# Mutations in a nanobody designed against SaeR

The target is the DNA-binding response regulator SaeR from Bacillota, possibly a single domain of it: MDKNKRETLVNGKRIDLTIKEFDLLWLLASENKRVFSKSELLERVWGYEYDGDANTINVHIFHLREKLQVSDDVPVFIKTVWGLGYKFEMEVTE

The starting binder is a nanobody (VHH): QVQLQESGGGLVQAGGSLRLSCAASGTILRFLIVGWYRQAPGKERELVAGIISRNILVYADSVKSRFTISRDNAKNTVYLQMNSLKPEDTAVYYCAAIDRSSSGSTYWGQGTQVTVSS

Predicted starting complex, target first:
Amino acid sequence: MDKNKRETLVNGKRIDLTIKEFDLLWLLASENKRVFSKSELLERVWGYEYDGDANTINVHIFHLREKLQVSDDVPVFIKTVWGLGYKFEMEVTE
Amino acid sequence: QVQLQESGGGLVQAGGSLRLSCAASGTILRFLIVGWYRQAPGKERELVAGIISRNILVYADSVKSRFTISRDNAKNTVYLQMNSLKPEDTAVYYCAAIDRSSSGSTYWGQGTQVTVSS
């Protein structure tokens, strides 16, 4: 299966995610409110043997956030937990 | 404990439509990732469509514009509307849900067969 072929819609608007951006989103969302360290995200998304720049996570999080923000009324789903890492967080009003 | 039950599968001619339903028991799972996967004989199970929160929908490229995933939180049900069906859509379709707990447990239905004849 070609994993580069994923259509993503946010509030009905199409966005283009790279396979790494999609995998990052899927991982974070699968454990709502769990804080993932940068090293954990690198290992889980790029693989155990990835030994590259930790800034790779920051860049991908930045692009993912920007792509998900299709309009001002879309909630910020991906949160930074300073000193620890990143989490996906969905708040419930009801 | 969440239990998932698929329905709506069957035999349909190419070009036809089917609507799959996945009823969830137990707690309401409005914040879980919910989705449909399929597995054709001799193939790996693949993601067909998914919902992350109610805001983000994902589709495999092979089914985009033809399939629509939706959920009805009041009924604890996820739907897959499948239009313009092709023989290559033939597979067992599975509903899956990921628990919102930090453990991230995945729950699977038992599957429903979809067969598209030419």

Numbering is sequential along each chain, with no antibody scheme applied. All structures and binding outcomes here come from computation, and none has been measured.

At the site, the binder's CDR2 runs alongside a target strand, with backbone hydrogen bonds to target E7, L9 and neighbouring loop residues. Binder side chains rest on a target helix carrying F22, L25, W26, A29 and S30, and on target F77 and F88. Every mutation is in the binder.

## Candidate 1: S101W

S101, in CDR3, has no steady contact with the target. In the S101W variant, predicted recognition is about equal to that of the starting design, which stays the best design so far. The tryptophan finds no lasting partner either, so its large ring apparently goes unused.

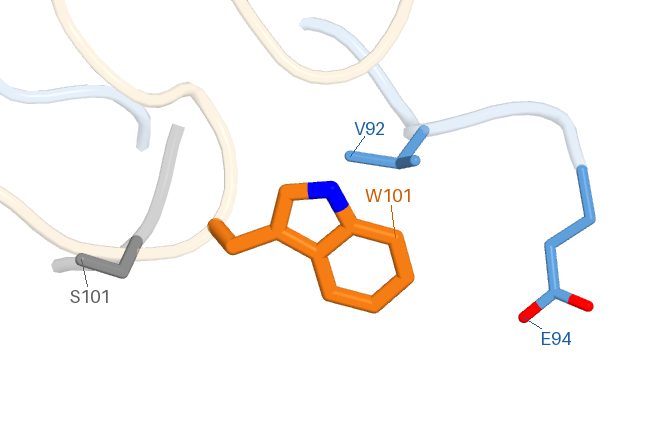
S101W near target V92 and E94, with the old binder laid onto the new pose; in close-ups the old side chain is gray, the new one orange and target residues blue. Each close-up shows one of several predicted models, with close polar atoms joined by dashes; the discussion ignores those that don't recur across predictions.

## Candidate 2: L57Y

L57, in CDR2, pairs its backbone with target L9 and lies against that residue. With L57Y, predicted binding is flat, and the mutation is not kept. Tyrosine preserves both interactions, while binder L47 gains contact with target F22. Backbone pairing probably makes few demands on this side chain.

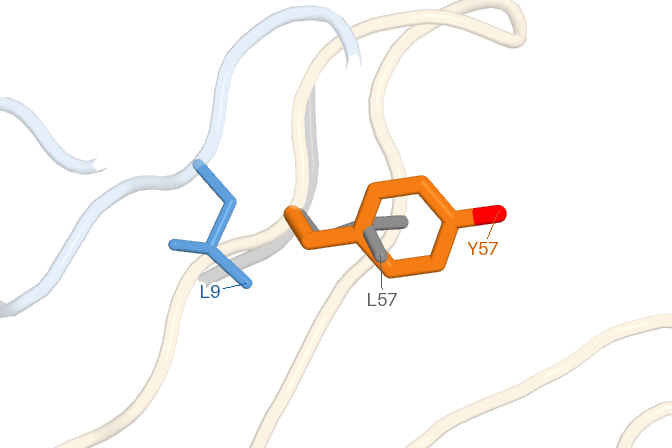
L57Y beside target L9.

## Candidate 3: I52G

I52, in CDR2, nestles among target L25, W26, A29 and F88. Introducing I52G impairs predicted binding. The variant cannot be placed reliably on the target; removing the side chain probably leaves this hydrophobic patch unfilled.

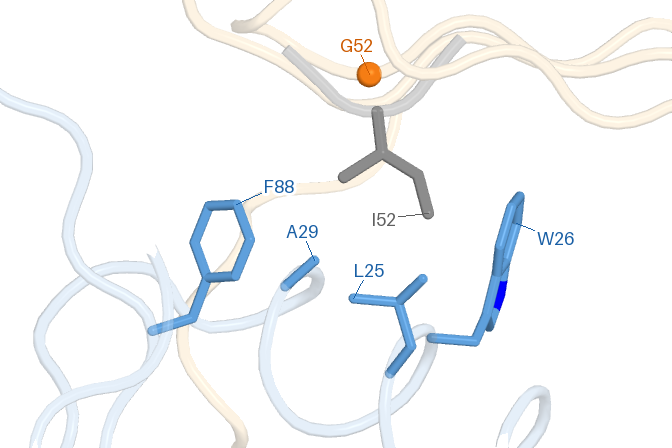
I52G with target L25, W26, A29 and F88, the variant laid onto the earlier design's pose.

## Candidate 4: I52V and V58A

I52 covers that same patch, and V58, also in CDR2, touches target F22. Predicted binding of the double mutant is diminished, and its pose is uncertain. Both mutations trim nonpolar surface, so either could be responsible.

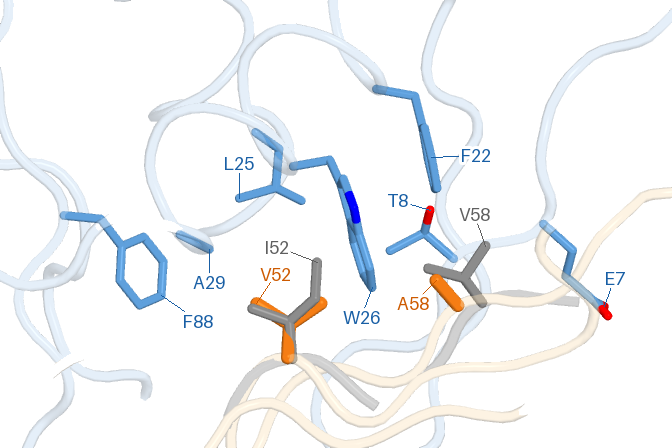
I52V and V58A with target residues including F22, L25, W26 and F88.

## Candidate 5: S103T

S103, in CDR3, makes no steady target contact. In the S103T variant, predicted recognition matches the best design so far, which is retained. Threonine also stays clear, presumably leaving its extra methyl group nothing to touch.

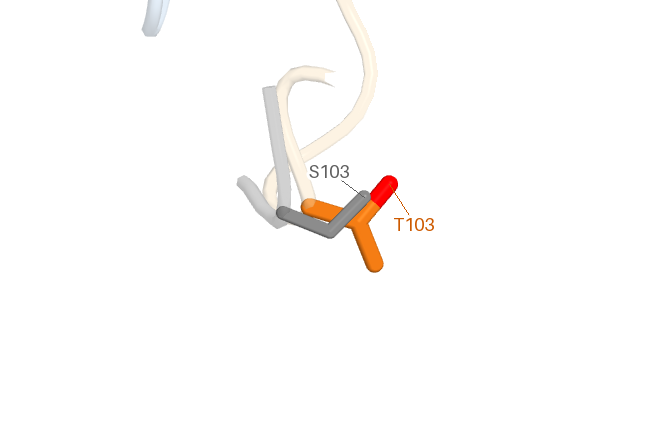
S103T, with no target residue close enough to draw.

## Candidate 6: I33V and I56K

I33, in CDR1, sits on target W26, A29 and S30, while I56, in CDR2, meets target F77. With I33V and I56K, predicted binding is down, and no dependable pose emerges. Shortening one side chain or placing a charge by an aromatic ring could each be costly.

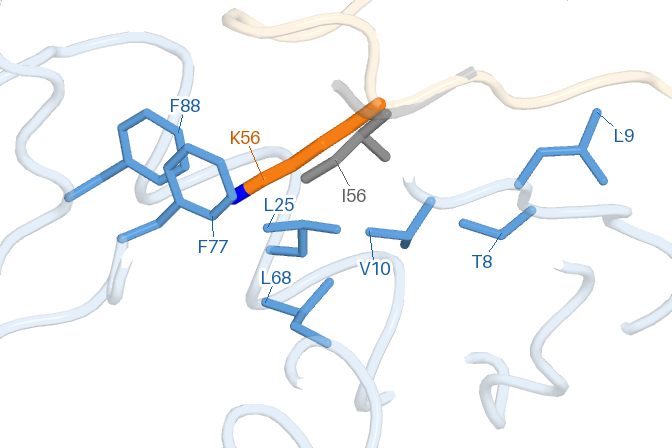
I56K with target residues including V10, L68 and F77, the variant laid onto the earlier design's pose.

## Candidate 7: I33Y

Here I33, against target W26, A29 and S30, changes alone. I33Y is predicted to impair binding, and the model cannot settle on a placement. Tyrosine may be too bulky to lie so close to the helix.

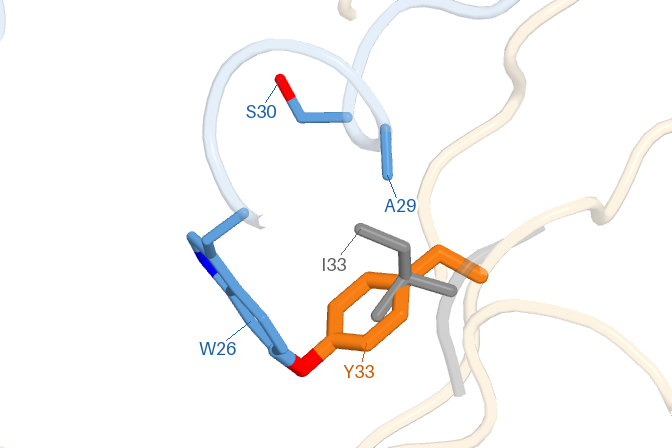
I33Y facing target W26, A29 and S30.

## Candidate 8: L57T

L57 contacts target L9 through backbone pairing and packing. The L57T mutant has roughly preserved predicted binding and is not adopted. The pose shifts, T57 has no steady contact, and binder I52 loses target F88. The contacts do not explain why these losses cost so little.

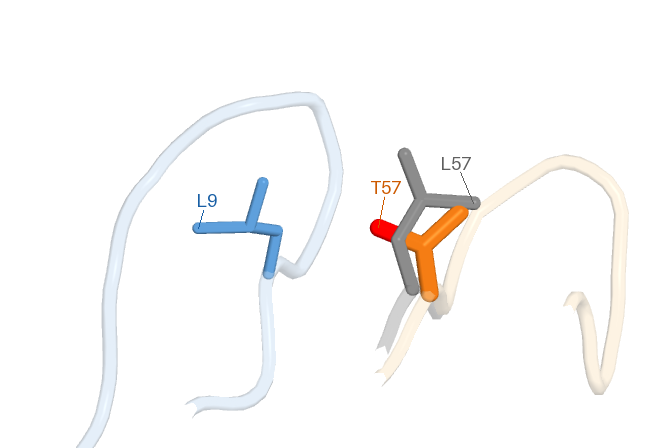
L57T near target L9.

## Candidate 9: V58E

V58 rests on target F22. In the V58E variant, predicted recognition is poorer than in the best design so far, with no trustworthy pose. A longer, charged side chain probably fits badly beside this aromatic ring.

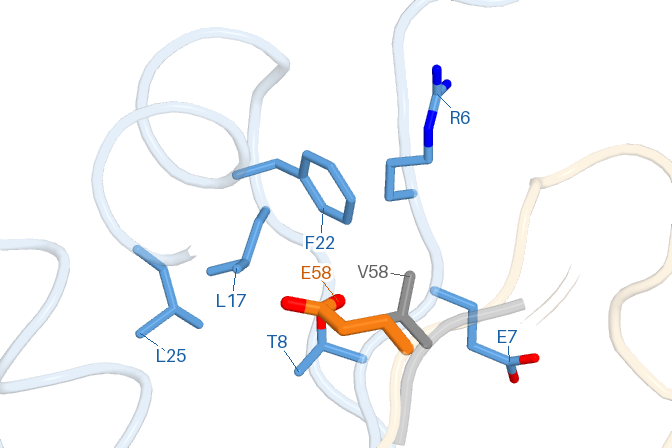
V58E with target residues including R6, E7 and F22.

## Candidate 10: I56V and R100N

I56 leans on target F77, and R100, in CDR3, only grazes target N32. With I56V and R100N, predicted binding falls and the placement becomes uncertain. Reduced packing or the loss of arginine's reach could explain this; the pair does not separate them.

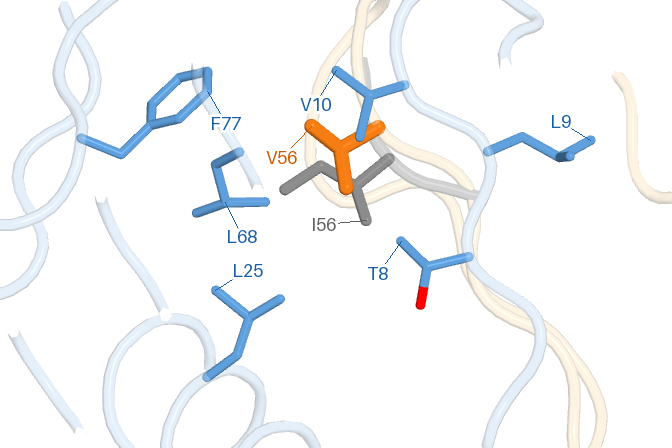
I56V with target residues including V10, L68 and F77.

## Candidate 11: I52S and I98L

I52 contacts target L25, W26, A29 and F88, and I98, in CDR3, touches target S30. Together, I52S and I98L impair predicted binding, leaving no reliable pose. A small polar serine on the hydrophobic patch is a plausible cause, given I52G, but I98L may contribute.

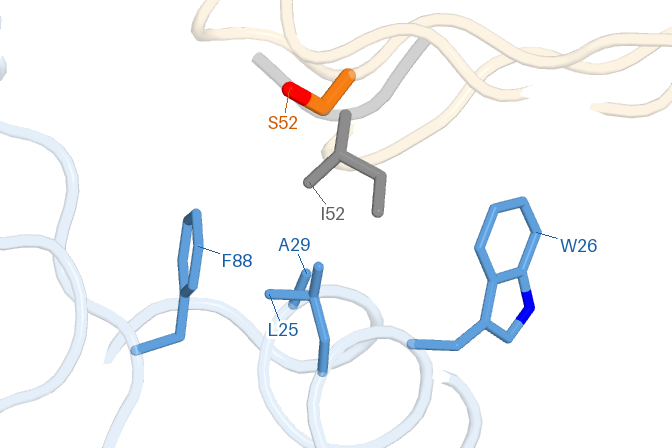
I52S with target L25, W26, A29 and F88, the variant laid onto the earlier design's pose.

## Candidate 12: I33W and L57I

I33 lies on target W26, A29 and S30, and L57 pairs with target L9. This mutant shows diminished predicted binding and an unresolved placement. Crowding by tryptophan would fit the I33Y result, though neither mutation is isolated.

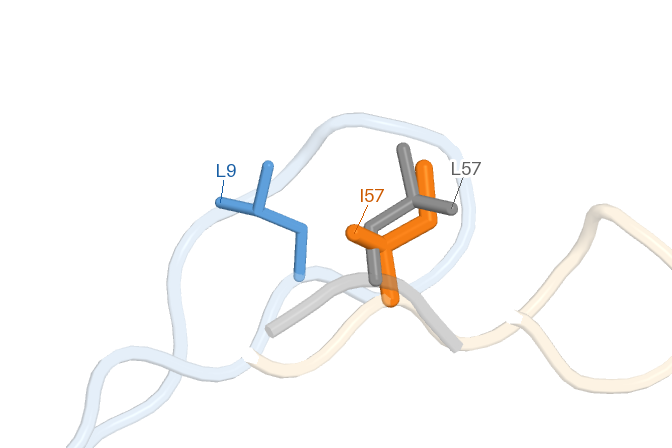
L57I beside target L9.

## Candidate 13: V58T

V58 contributes its packing against target F22. In the V58T variant, predicted recognition is greatly improved, making it the best design so far. T58 keeps F22 and hydrogen-bonds to the backbone of target E7, while binder L47 gains a backbone hydrogen bond to target R6. Threonine retains valine's compact, branched shape, and its hydroxyl likely suits the polar strand edge.

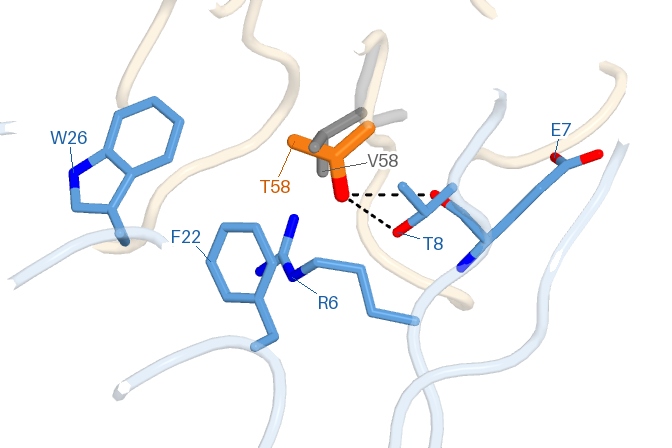
V58T with target R6, E7, T8, F22 and W26.

## Candidate 14: T58L

T58 now bridges target E7's backbone and F22. With T58L, predicted binding drops sharply and no convincing pose remains, so threonine stays. Leucine lacks the hydroxyl and is larger, probably too large for a spot that accommodates valine and threonine.

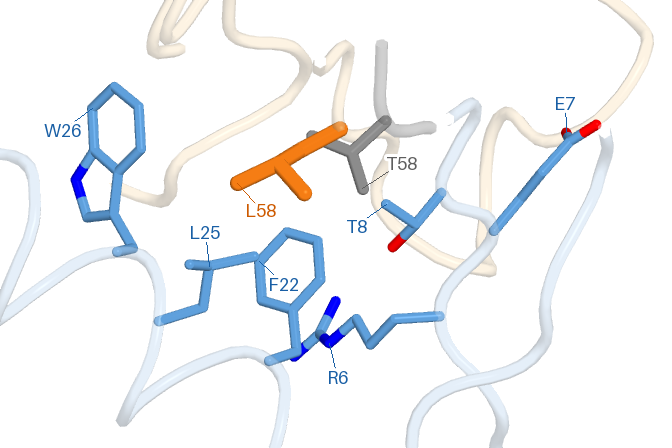
T58L with target residues including R6, E7 and F22.

## Candidate 15: F31Q and S53T

F31, in CDR1, has no steady target contact, and S53, in CDR2, touches target M90. Introduced together, F31Q and S53T greatly improve predicted binding, and both are carried forward. Q31 reaches target V92, T53 contacts target F77, F88 and M90, and binder T58 adds a hydrogen bond to target R6. Threonine's methyl may fill space by the aromatic rings, but the gain belongs to the pair.

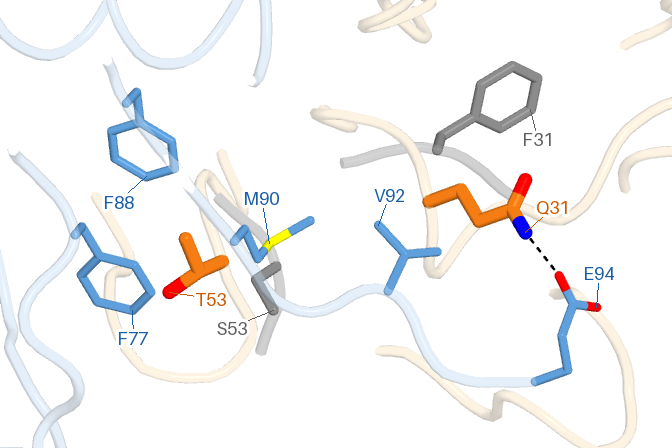
S53T and F31Q with target F77, F88, M90, V92 and E94.

## Candidate 16: S102T

S102, in CDR3, just brushes target E31. The S102T mutant has essentially preserved predicted binding, and serine is kept. Threonine makes the same marginal contact, probably too peripheral to matter.

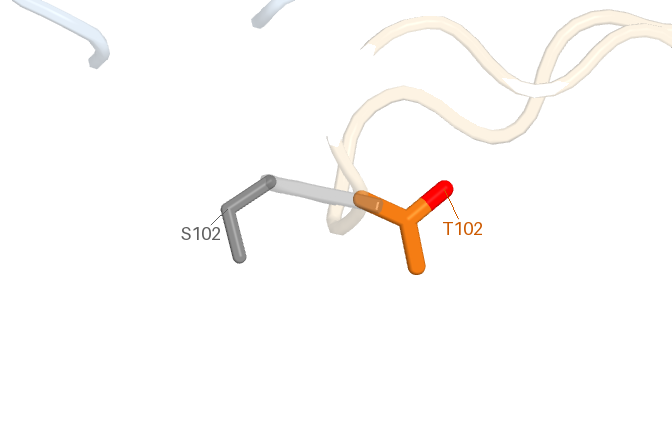
S102T, with no target residue near enough to draw.

## Candidate 17: L57G and D99P

L57 now holds target L9 through its backbone alone, and D99, in CDR3, has no steady contact. With L57G and D99P, predicted recognition is poorer than in the best design so far. G57 keeps the pairing, P99 skims target S30, and binder S101 gains a backbone hydrogen bond with S30. These contacts do not explain the decline; glycine's flexibility or proline's rigidity might.

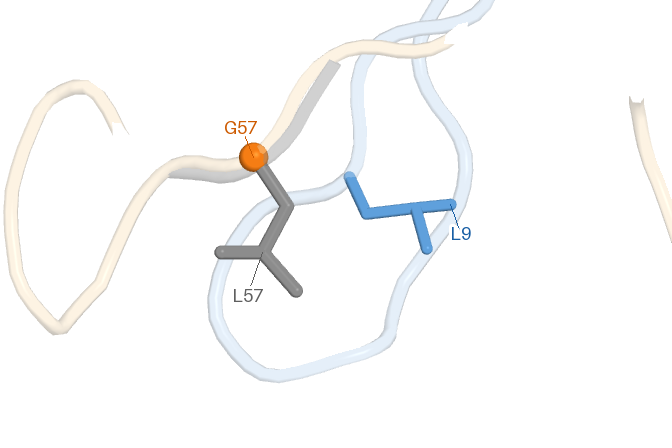
L57G beside target L9.

## Candidate 18: S101W

S101 still lacks a steady contact in the binder carrying F31Q, S53T and V58T. With S101W, predicted binding is up, and this becomes the best design so far. W101 lies against target N32, M90, E91 and V92. Binder L47 gains target F22 and binder R100 gains target S30, while binder T53 loses M90. Since the same mutation was neutral in candidate 1, the intervening changes probably bring this surface within the ring's reach.

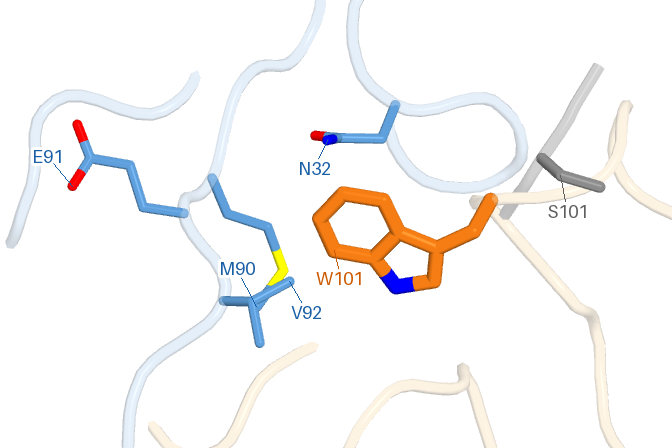
S101W with target N32, M90, E91 and V92.

## Candidate 19: R100G

R100 hydrogen-bonds to the backbone of target A29, pairs its own backbone with target N32, and rests on target S30, N32 and M90. Introducing R100G impairs predicted binding, so arginine stays. G100 only grazes target S30, E31 and N32, and binder L47 loses target F22. Arginine's long side chain likely anchors CDR3 through both packing and hydrogen bonding.

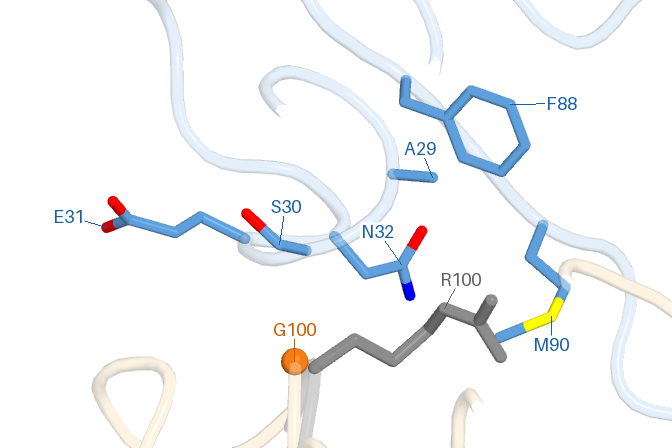
R100G with target A29, S30, E31, N32, F88 and M90.

## The resulting design

The overall best is candidate 18, carrying F31Q, S53T, V58T and S101W: QVQLQESGGGLVQAGGSLRLSCAASGTILRQLIVGWYRQAPGKERELVAGIITRNILTYADSVKSRFTISRDNAKNTVYLQMNSLKPEDTAVYYCAAIDRWSSGSTYWGQGTQVTVSS

Its modelled interface is confident, and its predicted binding is far better than that of the starting design.

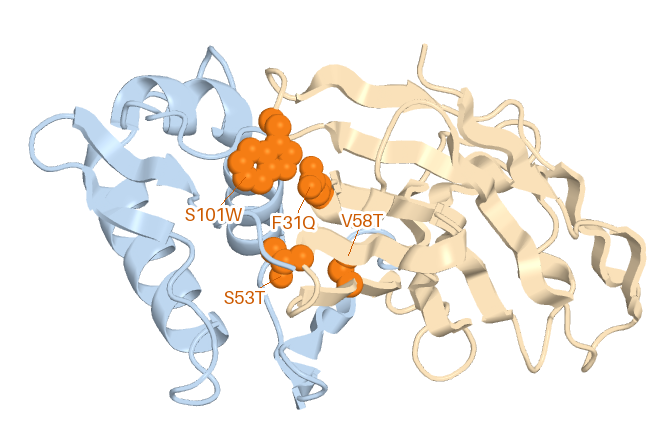
The final complex, with the target pale blue, the binder pale orange and side chains that differ from the start as orange spheres.

## What this target wants from a binder

The predictions favor a CDR2 paired with the target backbone through binder N55, L57 and Y59, extended by framework D61. Position 58 has the clearest preference: a compact threonine that touches target F22 and hydrogen-bonds to target R6 and E7. Leucine and glutamate are disfavored there.

Against the target helix around W26, the predictions favor keeping binder I33 and I52, avoiding tyrosine at 33 and glycine at 52. Binder I56 and I98 are also worth retaining, although they were changed only in pairs. Q31 and T53 are favored together, reaching target V92, F77 and F88.

In CDR3, the predictions favor arginine at 100 and, once the other retained mutations are present, tryptophan at 101 against target M90 to V92. Binder position 57 tolerates tyrosine or threonine, and swapping serine for threonine at 102 or 103 offers no predicted gain.